Side-chain substitutions in a minibinder directed at a Caenorhabditis elegans Skp1-related protein

The starting design is an 83-residue minibinder that lays its second and third helices against a largely helical surface of a Skp1-related protein from Caenorhabditis elegans. All structures and effects described here come from computation, and none is measured experimentally.

Target sequence: MSSEEQDVKIVTSDDVEFIVSPKIANQSKLLADFVVLNQREPIPLKNVTSEIFKKVIEWCEYHAEDIPKPPDNVEEKRTDDIGEWDVEFLKVDKGTLFELVLAATYLDIKGLFNVTCKSIANSIKGKSPEEIRAVFNLGNETNME

Starting design: SSKREKIRRRISTMIKRMKEDGGDDDDAELAAMVIRMFLDSVLPDNFDEDEDDEEFFDRILRVLMKMLKAFKEFFREDARRRQ

In silico complex, binder last:
């Protein structure tokens, strides 16, 4: 019996439901496993809030029309070429940026993980520890003694 | 709290092992700095006890290992450019 691709329903840690199309779900190795399941049980994402998941979906929607990426053993030029949209998308506070790294790892979205990590690496490259603390605005502990 | 301190201790052990595996001292210090910023930014001060400690630690550790690997690759590429 062949299975057709189906929408994937998830529920975030703050109990918000999302319906994710196969085209978007297939960008996440975690969610892609459920695209061909017969059951439509919501998948609990216990460690991703709806706020962060909205940003994940926004990223996936933009990149759903991209040319498929080559395998990892191919040219690494991609890591140097953050598109203008991705740069703007990642203009968020540093806490949100780290939350995106957490979400991309959990959902296994390689493209999102790579651009988010590259953005963080670019923010700290060539800087002193004092400069890095200022860039990251470490909230309650910016003045560590 | 004590859960946050336990995580910091286990992460410190992981960084030490990365240095012993032939990692560059500069890479290890950068990793330690990023890990401290990560913990300060995403781990709440008031830790929720609903989640199992081991599951939480495994989740955080998995993220940190991937981040450290990515940072090493990005900075190795940058060092290559300087030559």
């Amino acid at each position: 019996m062949s299975s057709e691709e189906q929408d994937v329903k998830i529920v975030t840690s703050d109990d918000v439901e999302f319906i994710v199309s196969p085209k978007i779900a297939n960008q996440s190795k975690l969610l892609a496993d459920f695209v061909v399941l017969n059951q439509r049980e919501p998948i609990p994402l216990k460690n991703v809030t709806s706020e962060i998941f909205k940003k994940v979906i926004e990223w996936c929607e933009y990149h759903a029309e991209d040319i498929p990426k080559p395998p990892d053993n191919v040219e690494e030029k991609r890591t140097d070429d953050i598109g203008e949209w991705d740069v703007e998308f990642l203009k968020v506070d540093k806490g949100t940026l780290f939350e995106l790294v957490l979400a991309a790892t959990y959902l296994d979205i390689k493209g999102l993980f790579n651009v988010t990590c590259k953005s963080i690496a670019n923010s700290i490259k060539g800087k002193s520890p004092e400069e890095i603390r200022a860039v990251f605005n470490l909230g309650n502990e910016t003045n560590m003694e | 709290s004590s859960k946050r301190e336990k995580i910091r201790r286990r992460i410190s052990t992981m960084i030490k092992r990365m240095k012993e595996d032939g990692g560059d001292d500069d890479d290890a210090e950068l990793a330690a700095m990023v890990i401290r910023m990560f913990l300060d930014s995403v781990l709440p001060d008031n830790f929720d006890e609903d989640e199992d400690d081991e599951e939480f630690f495994d989740r955080i550790l998995r993220v940190l290992m991937k981040m450290l690997k990515a940072f090493k690759e990005f900075f190795r590429e940058d060092a290559r450019r300087r030559q």

On binder helix 2, Met33 and Met37 reach target Ile132, while Met37, Phe38, Ser41 and Val42 gather around target Phe98. On helix 3, Ile60, Val63 and Met67 cover target Phe98, Val101, Leu102 and Thr105 between them. Further along, binder Phe71, Phe74 and Phe75 meet the target helix running from Cys117 to Ile124, and binder Asp78 forms a salt bridge with target Lys125. Mutations always refer to the binder. Each candidate is built on and compared with the current lead, initially the starting design.

The likely effect of p.Phe75Leu is that binding gets weaker. The original ring on helix 3 rests against target Ala121 and Ile124, whereas the leucine candidate cannot be placed reliably on the target. Leucine is still hydrophobic but may be too small to cover this patch. Phe75 stays.

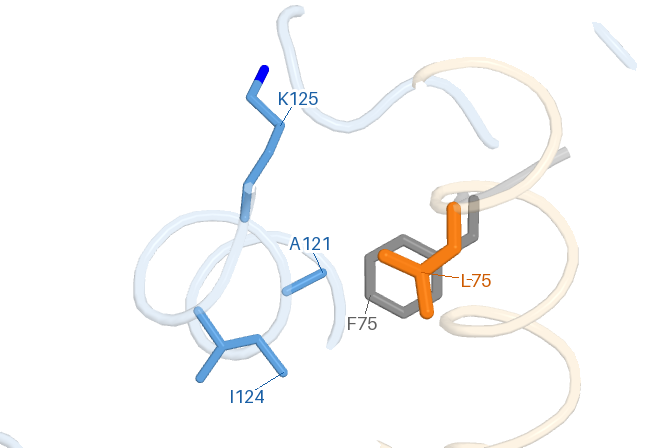
The p.Phe75Leu site beside target Ala121, Ile124 and Lys125, with the old side chain in gray, the new one in orange and target residues in blue. Each close-up shows one of several predicted models, with close polar atoms joined by dashes; a bond that most other predictions lack is treated as absent in the text.

Provided p.Glu77Asp is present, the binder's grip on the target is predicted to stay about the same. Neither side chain makes a lasting contact with the target from this helix 3 position, so shortening it while keeping its charge probably costs little. The mutation is not carried forward.

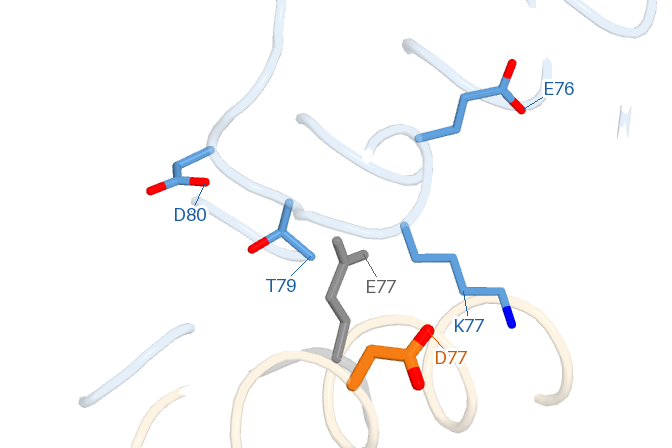
The p.Glu77Asp site with target Glu76, Lys77, Thr79 and Asp80.

Predicted affinity for the p.Ser41Asn + p.Phe74Met variant goes up. On helix 2, Ser41 lies against target Phe98, while its replacement only grazes target Lys94 and Gly95. On helix 3, Met74 keeps the phenylalanine's contacts with target Thr79, Cys117 and Lys118 and adds Lys77. Binder Met67 also gains target Phe113, and binder Asp78 gains target Thr79. A flexible methionine may fit well between the target's loop and helix, but the contributions of the two mutations cannot be separated. Both enter the current lead.

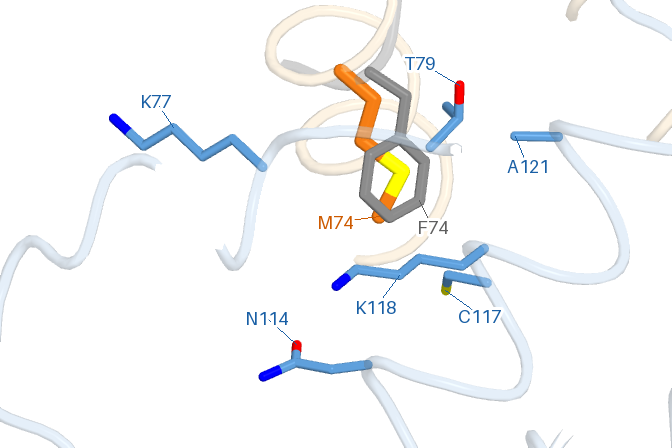
The p.Phe74Met site with target Lys77, Thr79, Asn114, Cys117, Lys118 and Ala121.

The likely effect of p.Glu29Lys + p.Val34Ile is that binding gets much weaker. On helix 2 of the current lead, Glu29 brushes target Pro129 and Glu141, and Val34 sits against target Ile124. The candidate has no dependable bound arrangement. The charge reversal near target Arg133, the extra bulk at position 34, or both could be responsible, and neither is kept.

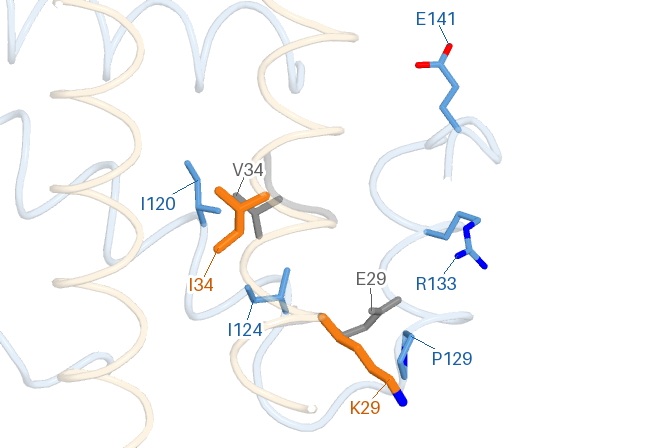
The p.Glu29Lys and p.Val34Ile sites with target Ile120, Ile124, Pro129, Arg133 and Glu141.

With p.Met74Val, the binder's hold on the target is expected to loosen sharply. Met74 spans target Lys77 and Thr79 in the loop and Cys117 and Lys118 in the helix, but the valine candidate finds no convincing placement. Valine is short and branches next to the backbone, so it probably cannot bridge that gap. The current lead is unchanged.

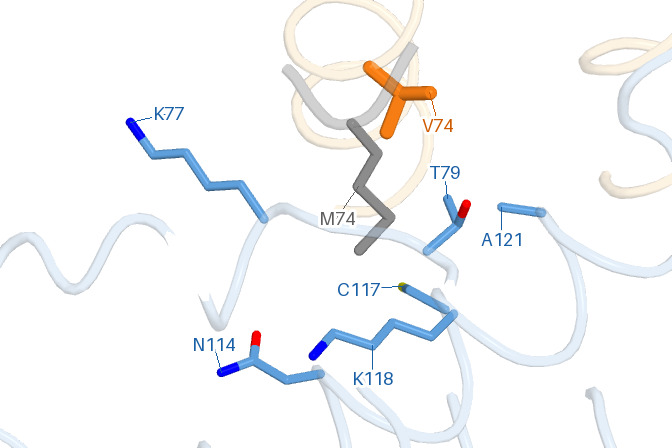
The p.Met74Val variant laid onto the earlier design's pose, with target Lys77, Thr79, Asn114, Cys117, Lys118 and Ala121.

Predicted affinity for the p.Met74Leu variant goes down steeply. Again, the methionine's contacts with the target loop and helix give way to an uncertain complex. Because phenylalanine and methionine are both accommodated while valine and leucine are not, the site appears to need reach as well as hydrophobicity. Met74 is retained.

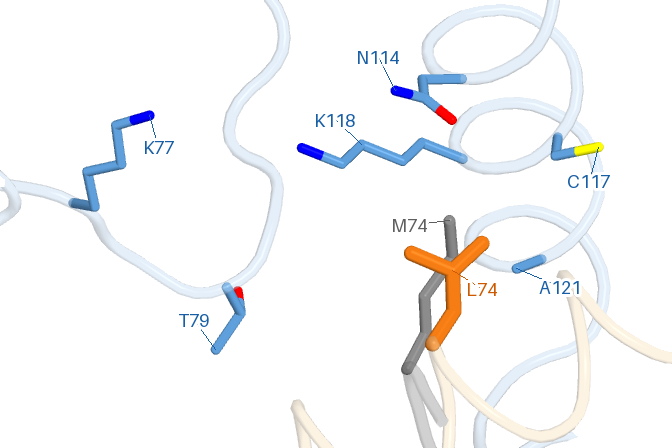
The p.Met74Leu site with target Lys77, Thr79, Asn114, Cys117, Lys118 and Ala121.

The likely effect of p.Asp78Phe is that binding gets far weaker. In the current lead, Asp78, near the end of helix 3, lies against target Thr79 and hydrogen-bonds to it. With phenylalanine, the binder cannot be positioned with confidence. The ring cannot replace that bond and plausibly suits the polar, lysine-flanked surroundings poorly. Asp78 stays.

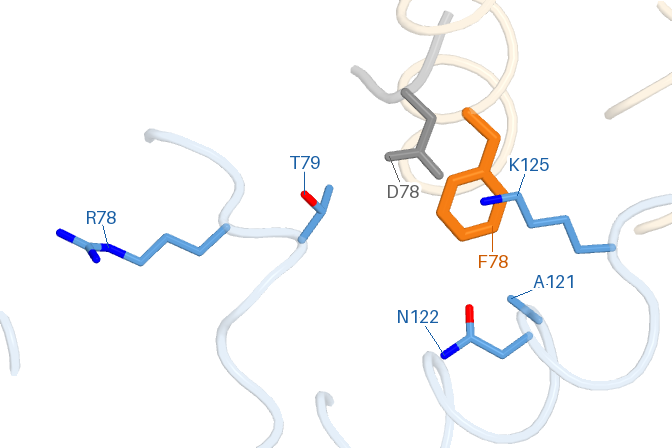
The p.Asp78Phe site with target Arg78, Thr79, Ala121, Asn122 and Lys125.

Provided p.Val63Thr is present, the binder's hold on the target is predicted to tighten. Thr63, in helix 3, preserves the valine's contacts with target Leu102 and Thr105 and adds Val101. Elsewhere, binder Phe56, Arg59 and Glu73 pick up target Asn47, Tyr106 and Lys77, respectively. Threonine keeps valine's branched shape while exchanging a methyl for a hydroxyl. No new hydrogen bond is seen, so the gain may reflect a subtly better seating of the helix. This candidate becomes the current lead.

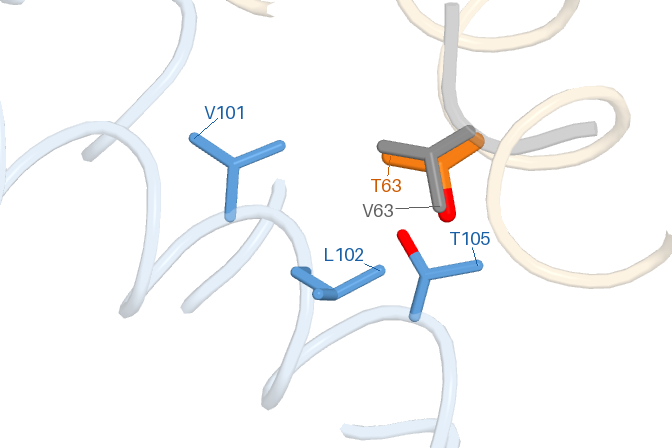
The p.Val63Thr site with target Val101, Leu102 and Thr105.

Predicted affinity for the p.Phe38His variant falls markedly. Phe38, on helix 2, rests against target Phe98, and no trustworthy complex emerges once it is replaced. Histidine keeps a ring, but a smaller and more polar one, which is probably costly to bury in this hydrophobic part of the interface. The mutation is dropped.

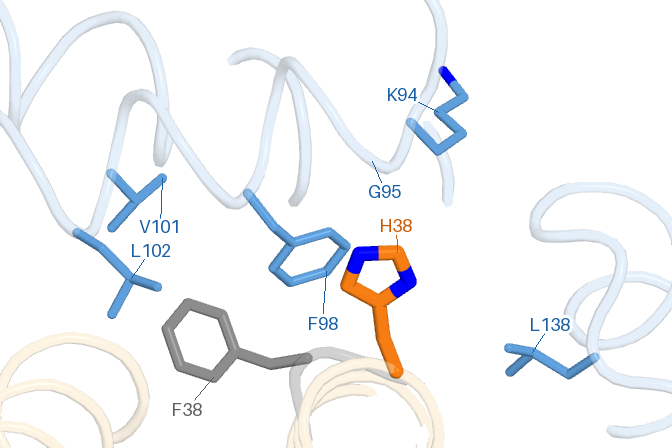
The p.Phe38His site with target Lys94, Gly95, Phe98, Val101, Leu102 and Leu138.

The likely effect of p.Glu55Gln is that binding gets weaker. Glu55, on helix 3, makes only glancing contact with target Lys46, and glutamine has no persistent partner. Binder Phe38 and Val42 gain target Leu102, but binder Phe56 loses target Asn47 and binder Glu77 loses target Arg78. Removing the negative charge may forfeit an attraction to the lysine that needs no close packing. Glu55 is kept.

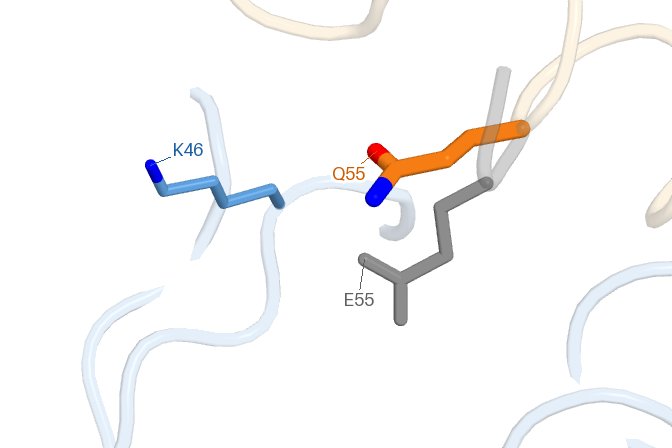
The p.Glu55Gln site with target Lys46.

With p.Glu73Leu, the binder's hold on the target is expected to remain much as it is. Both side chains lie against target Lys77 from helix 3, which suggests that this contact does not depend on charge. Binder Phe38 gains target Leu102, while binder Glu77 loses target Arg78. The current lead keeps Glu73.

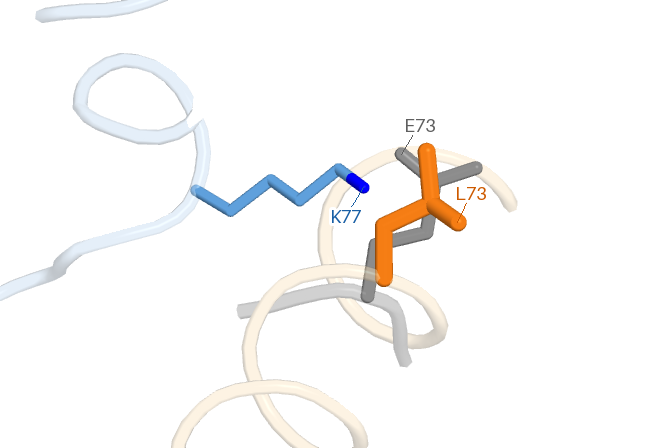
The p.Glu73Leu site with target Lys77.

Predicted affinity for the p.Thr63Asn variant goes down. Asparagine hydrogen-bonds to target Thr105 and reaches Phe113, but gives up the threonine's contacts with Val101 and Leu102, and the binder shifts. Binder Leu30, Phe38 and Val42 gain contacts, whereas binder Arg59, Ile60 and Met67 lose target Tyr106, Leu102 and Phe98, respectively. The new bond apparently does not compensate for losing the compact shape shared by valine and threonine. Thr63 stays.

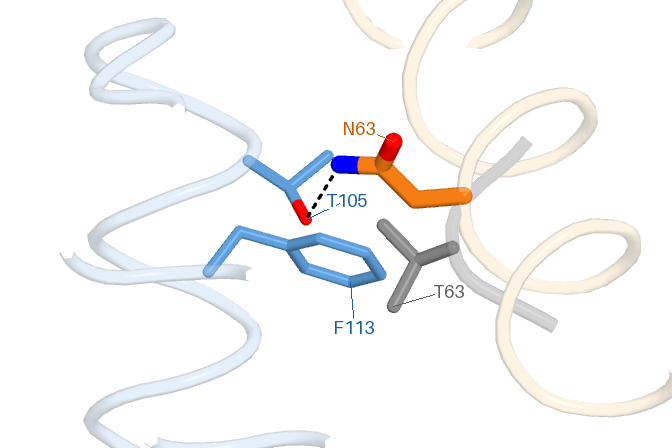
The p.Thr63Asn site with target Thr105 and Phe113, the old binder laid onto the new pose.

The likely effect of p.Met33Trp + p.Phe38His is that binding gets much weaker. In the current lead, Met33 meets target Pro129, Ile132 and Arg133, and Phe38 meets target Phe98. The candidate yields no reliable placement. Since p.Phe38His alone has a similar result, tryptophan evidently does not rescue it, but its own effect remains unknown. Neither mutation is adopted.

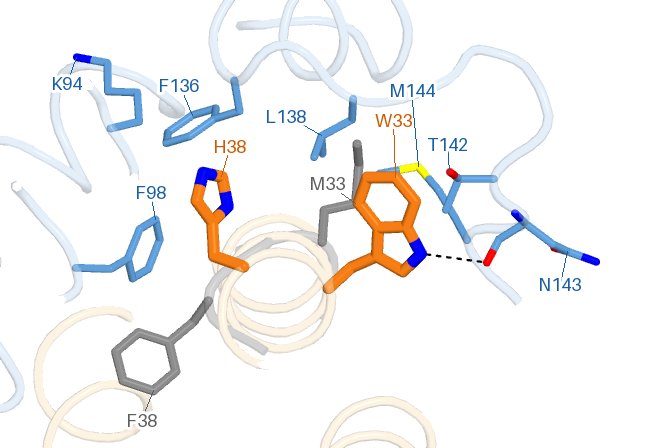
The p.Met33Trp and p.Phe38His sites with target Lys94, Phe98, Phe136, Leu138, Thr142, Asn143 and Met144.

Provided p.Leu30Lys is present, the binder's hold on the target is expected to tighten. Like leucine, this helix 2 lysine lies against target Ile132, and it also hydrogen-bonds to the backbone of target Lys127. Its hydrocarbon stem seems to preserve the packing while its amino group reaches the loop. Binder Phe38 gains target Leu102, although binder Met67, Phe75 and Asp78 lose packing against target Phe98, Ala121 and Thr79, respectively. Lys30 joins the current lead.

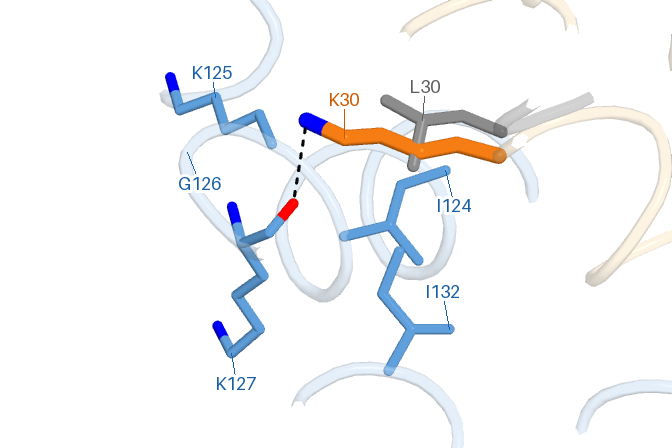
The p.Leu30Lys site with target Ile124, Lys125, Gly126, Lys127 and Ile132.

Predicted affinity for the p.Glu29Tyr variant goes down. Tyrosine settles against target Pro129, which glutamate only skims, while binder Arg59 loses target Leu102. The local contacts do not explain the decline. Loss of a negative charge near target Arg133 is one possibility, consistent with the earlier Lys29 candidate, though that carries a second mutation. Glu29 is retained.

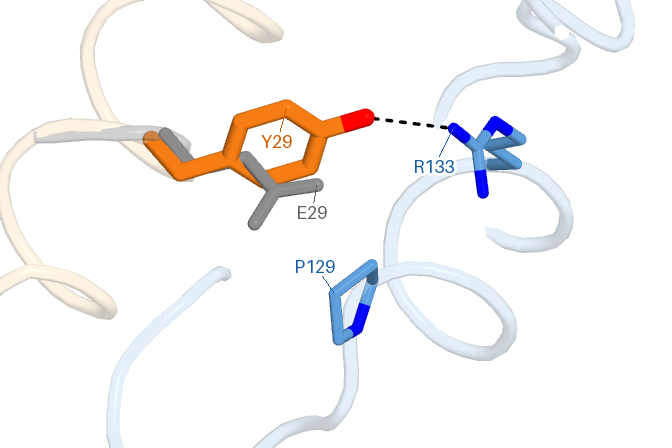
The p.Glu29Tyr site with target Pro129 and Arg133.

The likely effect of p.Asp78Ser is that binding gets far weaker. The hydrogen bond to target Thr79 disappears, and serine makes only marginal contact with target Lys125. Binder Arg59 gains a hydrogen bond to target Asn47, but binder Phe71, Glu77 and Arg81 lose target Cys117, Lys77 and Arg78, respectively. With both small and large neutral replacements faring badly, the carboxylate appears to anchor this end of helix 3. Asp78 stays.

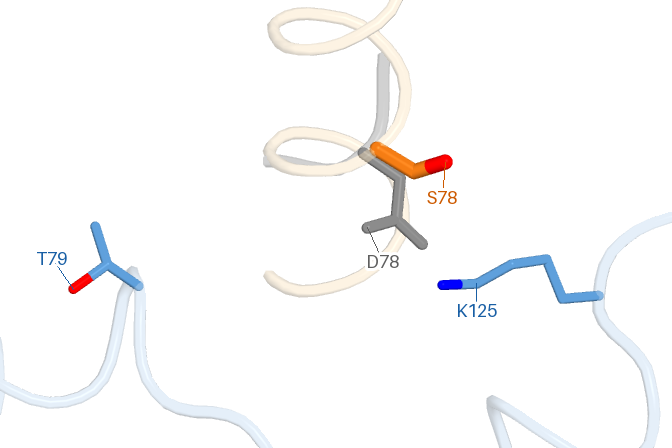
The p.Asp78Ser site with target Thr79 and Lys125.

With p.Phe38Met, the binder's hold on the target is predicted to loosen. Methionine keeps the contacts with target Phe98 and Leu102 and adds Val101, but binder Met37 loses target Phe98 and binder Asn41 loses target Gly95. Taken with the histidine result, this suggests that the site prefers a side chain that is both aromatic and nonpolar. Phe38 is kept.

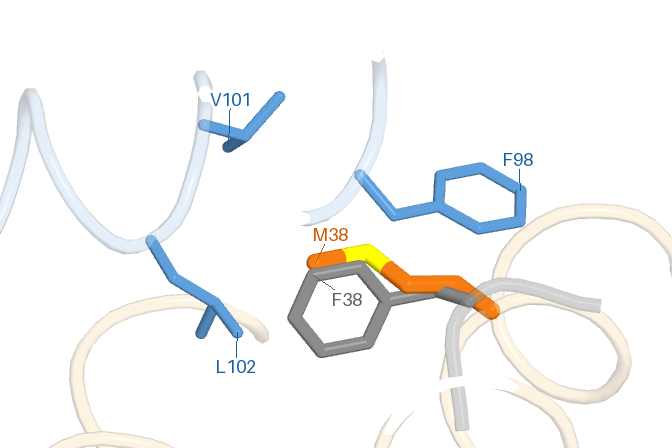
The p.Phe38Met site with target Phe98, Val101 and Leu102.

Predicted affinity for the p.Asn41Ile variant goes down. In the current lead, Asn41 lies against target Gly95 and Phe98, and isoleucine meets the same residues, so the contacts offer no explanation. A branched hydrophobic side chain may simply suit this spot less well than a small polar one. The mutation is not taken forward.

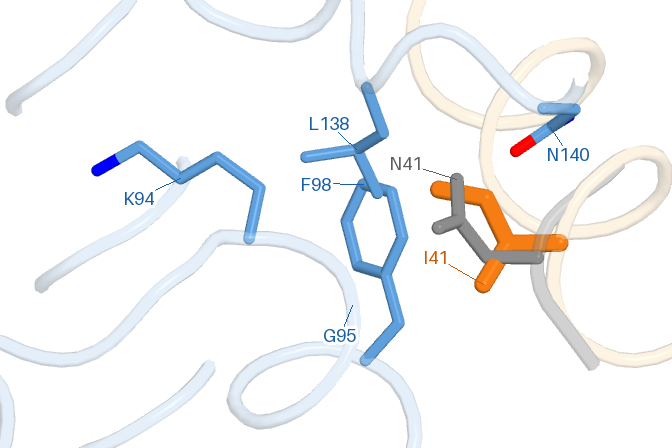
The p.Asn41Ile site with target Lys94, Gly95, Phe98, Leu138 and Asn140.

The best design overall carries p.Leu30Lys + p.Ser41Asn + p.Val63Thr + p.Phe74Met. Its interface is modelled with confidence, and it is predicted to bind far better than the starting design.

Final design: SSKREKIRRRISTMIKRMKEDGGDDDDAEKAAMVIRMFLDNVLPDNFDEDEDDEEFFDRILRTLMKMLKAFKEMFREDARRRQ

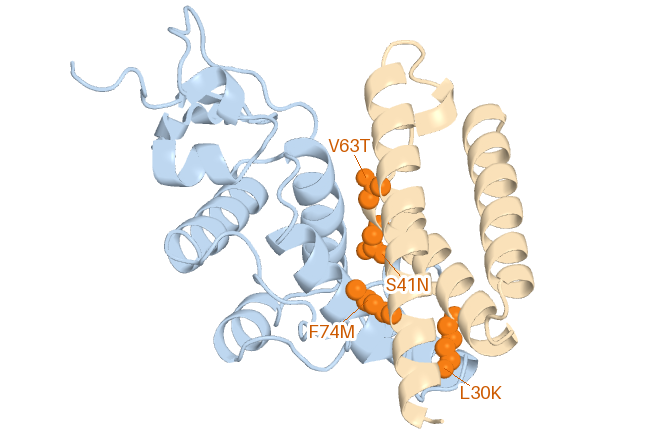
The whole final complex, with the target in pale blue, the binder in pale orange and the side chains that differ from the start as orange spheres.

Against this target, the predictions favor a hydrophobic center with specific polar contacts at its margins. Binder Met33, Val34, Met37, Phe38, Val42, Ile60, Met67 and Phe71 cover the surface formed by target Phe98, Val101, Leu102, Ile120, Ile132 and their neighbors, though most are not tested individually. Phenylalanine is preferred at binder position 38, against target Phe98 and Leu102, and at position 75, against target Ile124. Position 74 calls for a long hydrophobic side chain such as methionine to span target Thr79, Cys117 and Lys118, and position 63 for a compact branched one, with threonine favored.

At the margins, the predictions favor binder Lys30, which reaches the backbone of target Lys127, and binder Asp78, which hydrogen-bonds to target Thr79. They also favor keeping binder Glu29 and Glu55, despite their slight contacts, and asparagine over isoleucine at position 41. Positions 73 and 77 tolerate the changes tried. The substitutions to avoid are those that shorten the side chain at 74 or 75, make position 38 polar or non-aromatic, or remove the acids at 29, 55 and 78. An added contact or hydrogen bond does not by itself improve predicted binding, particularly when neighboring packing is lost.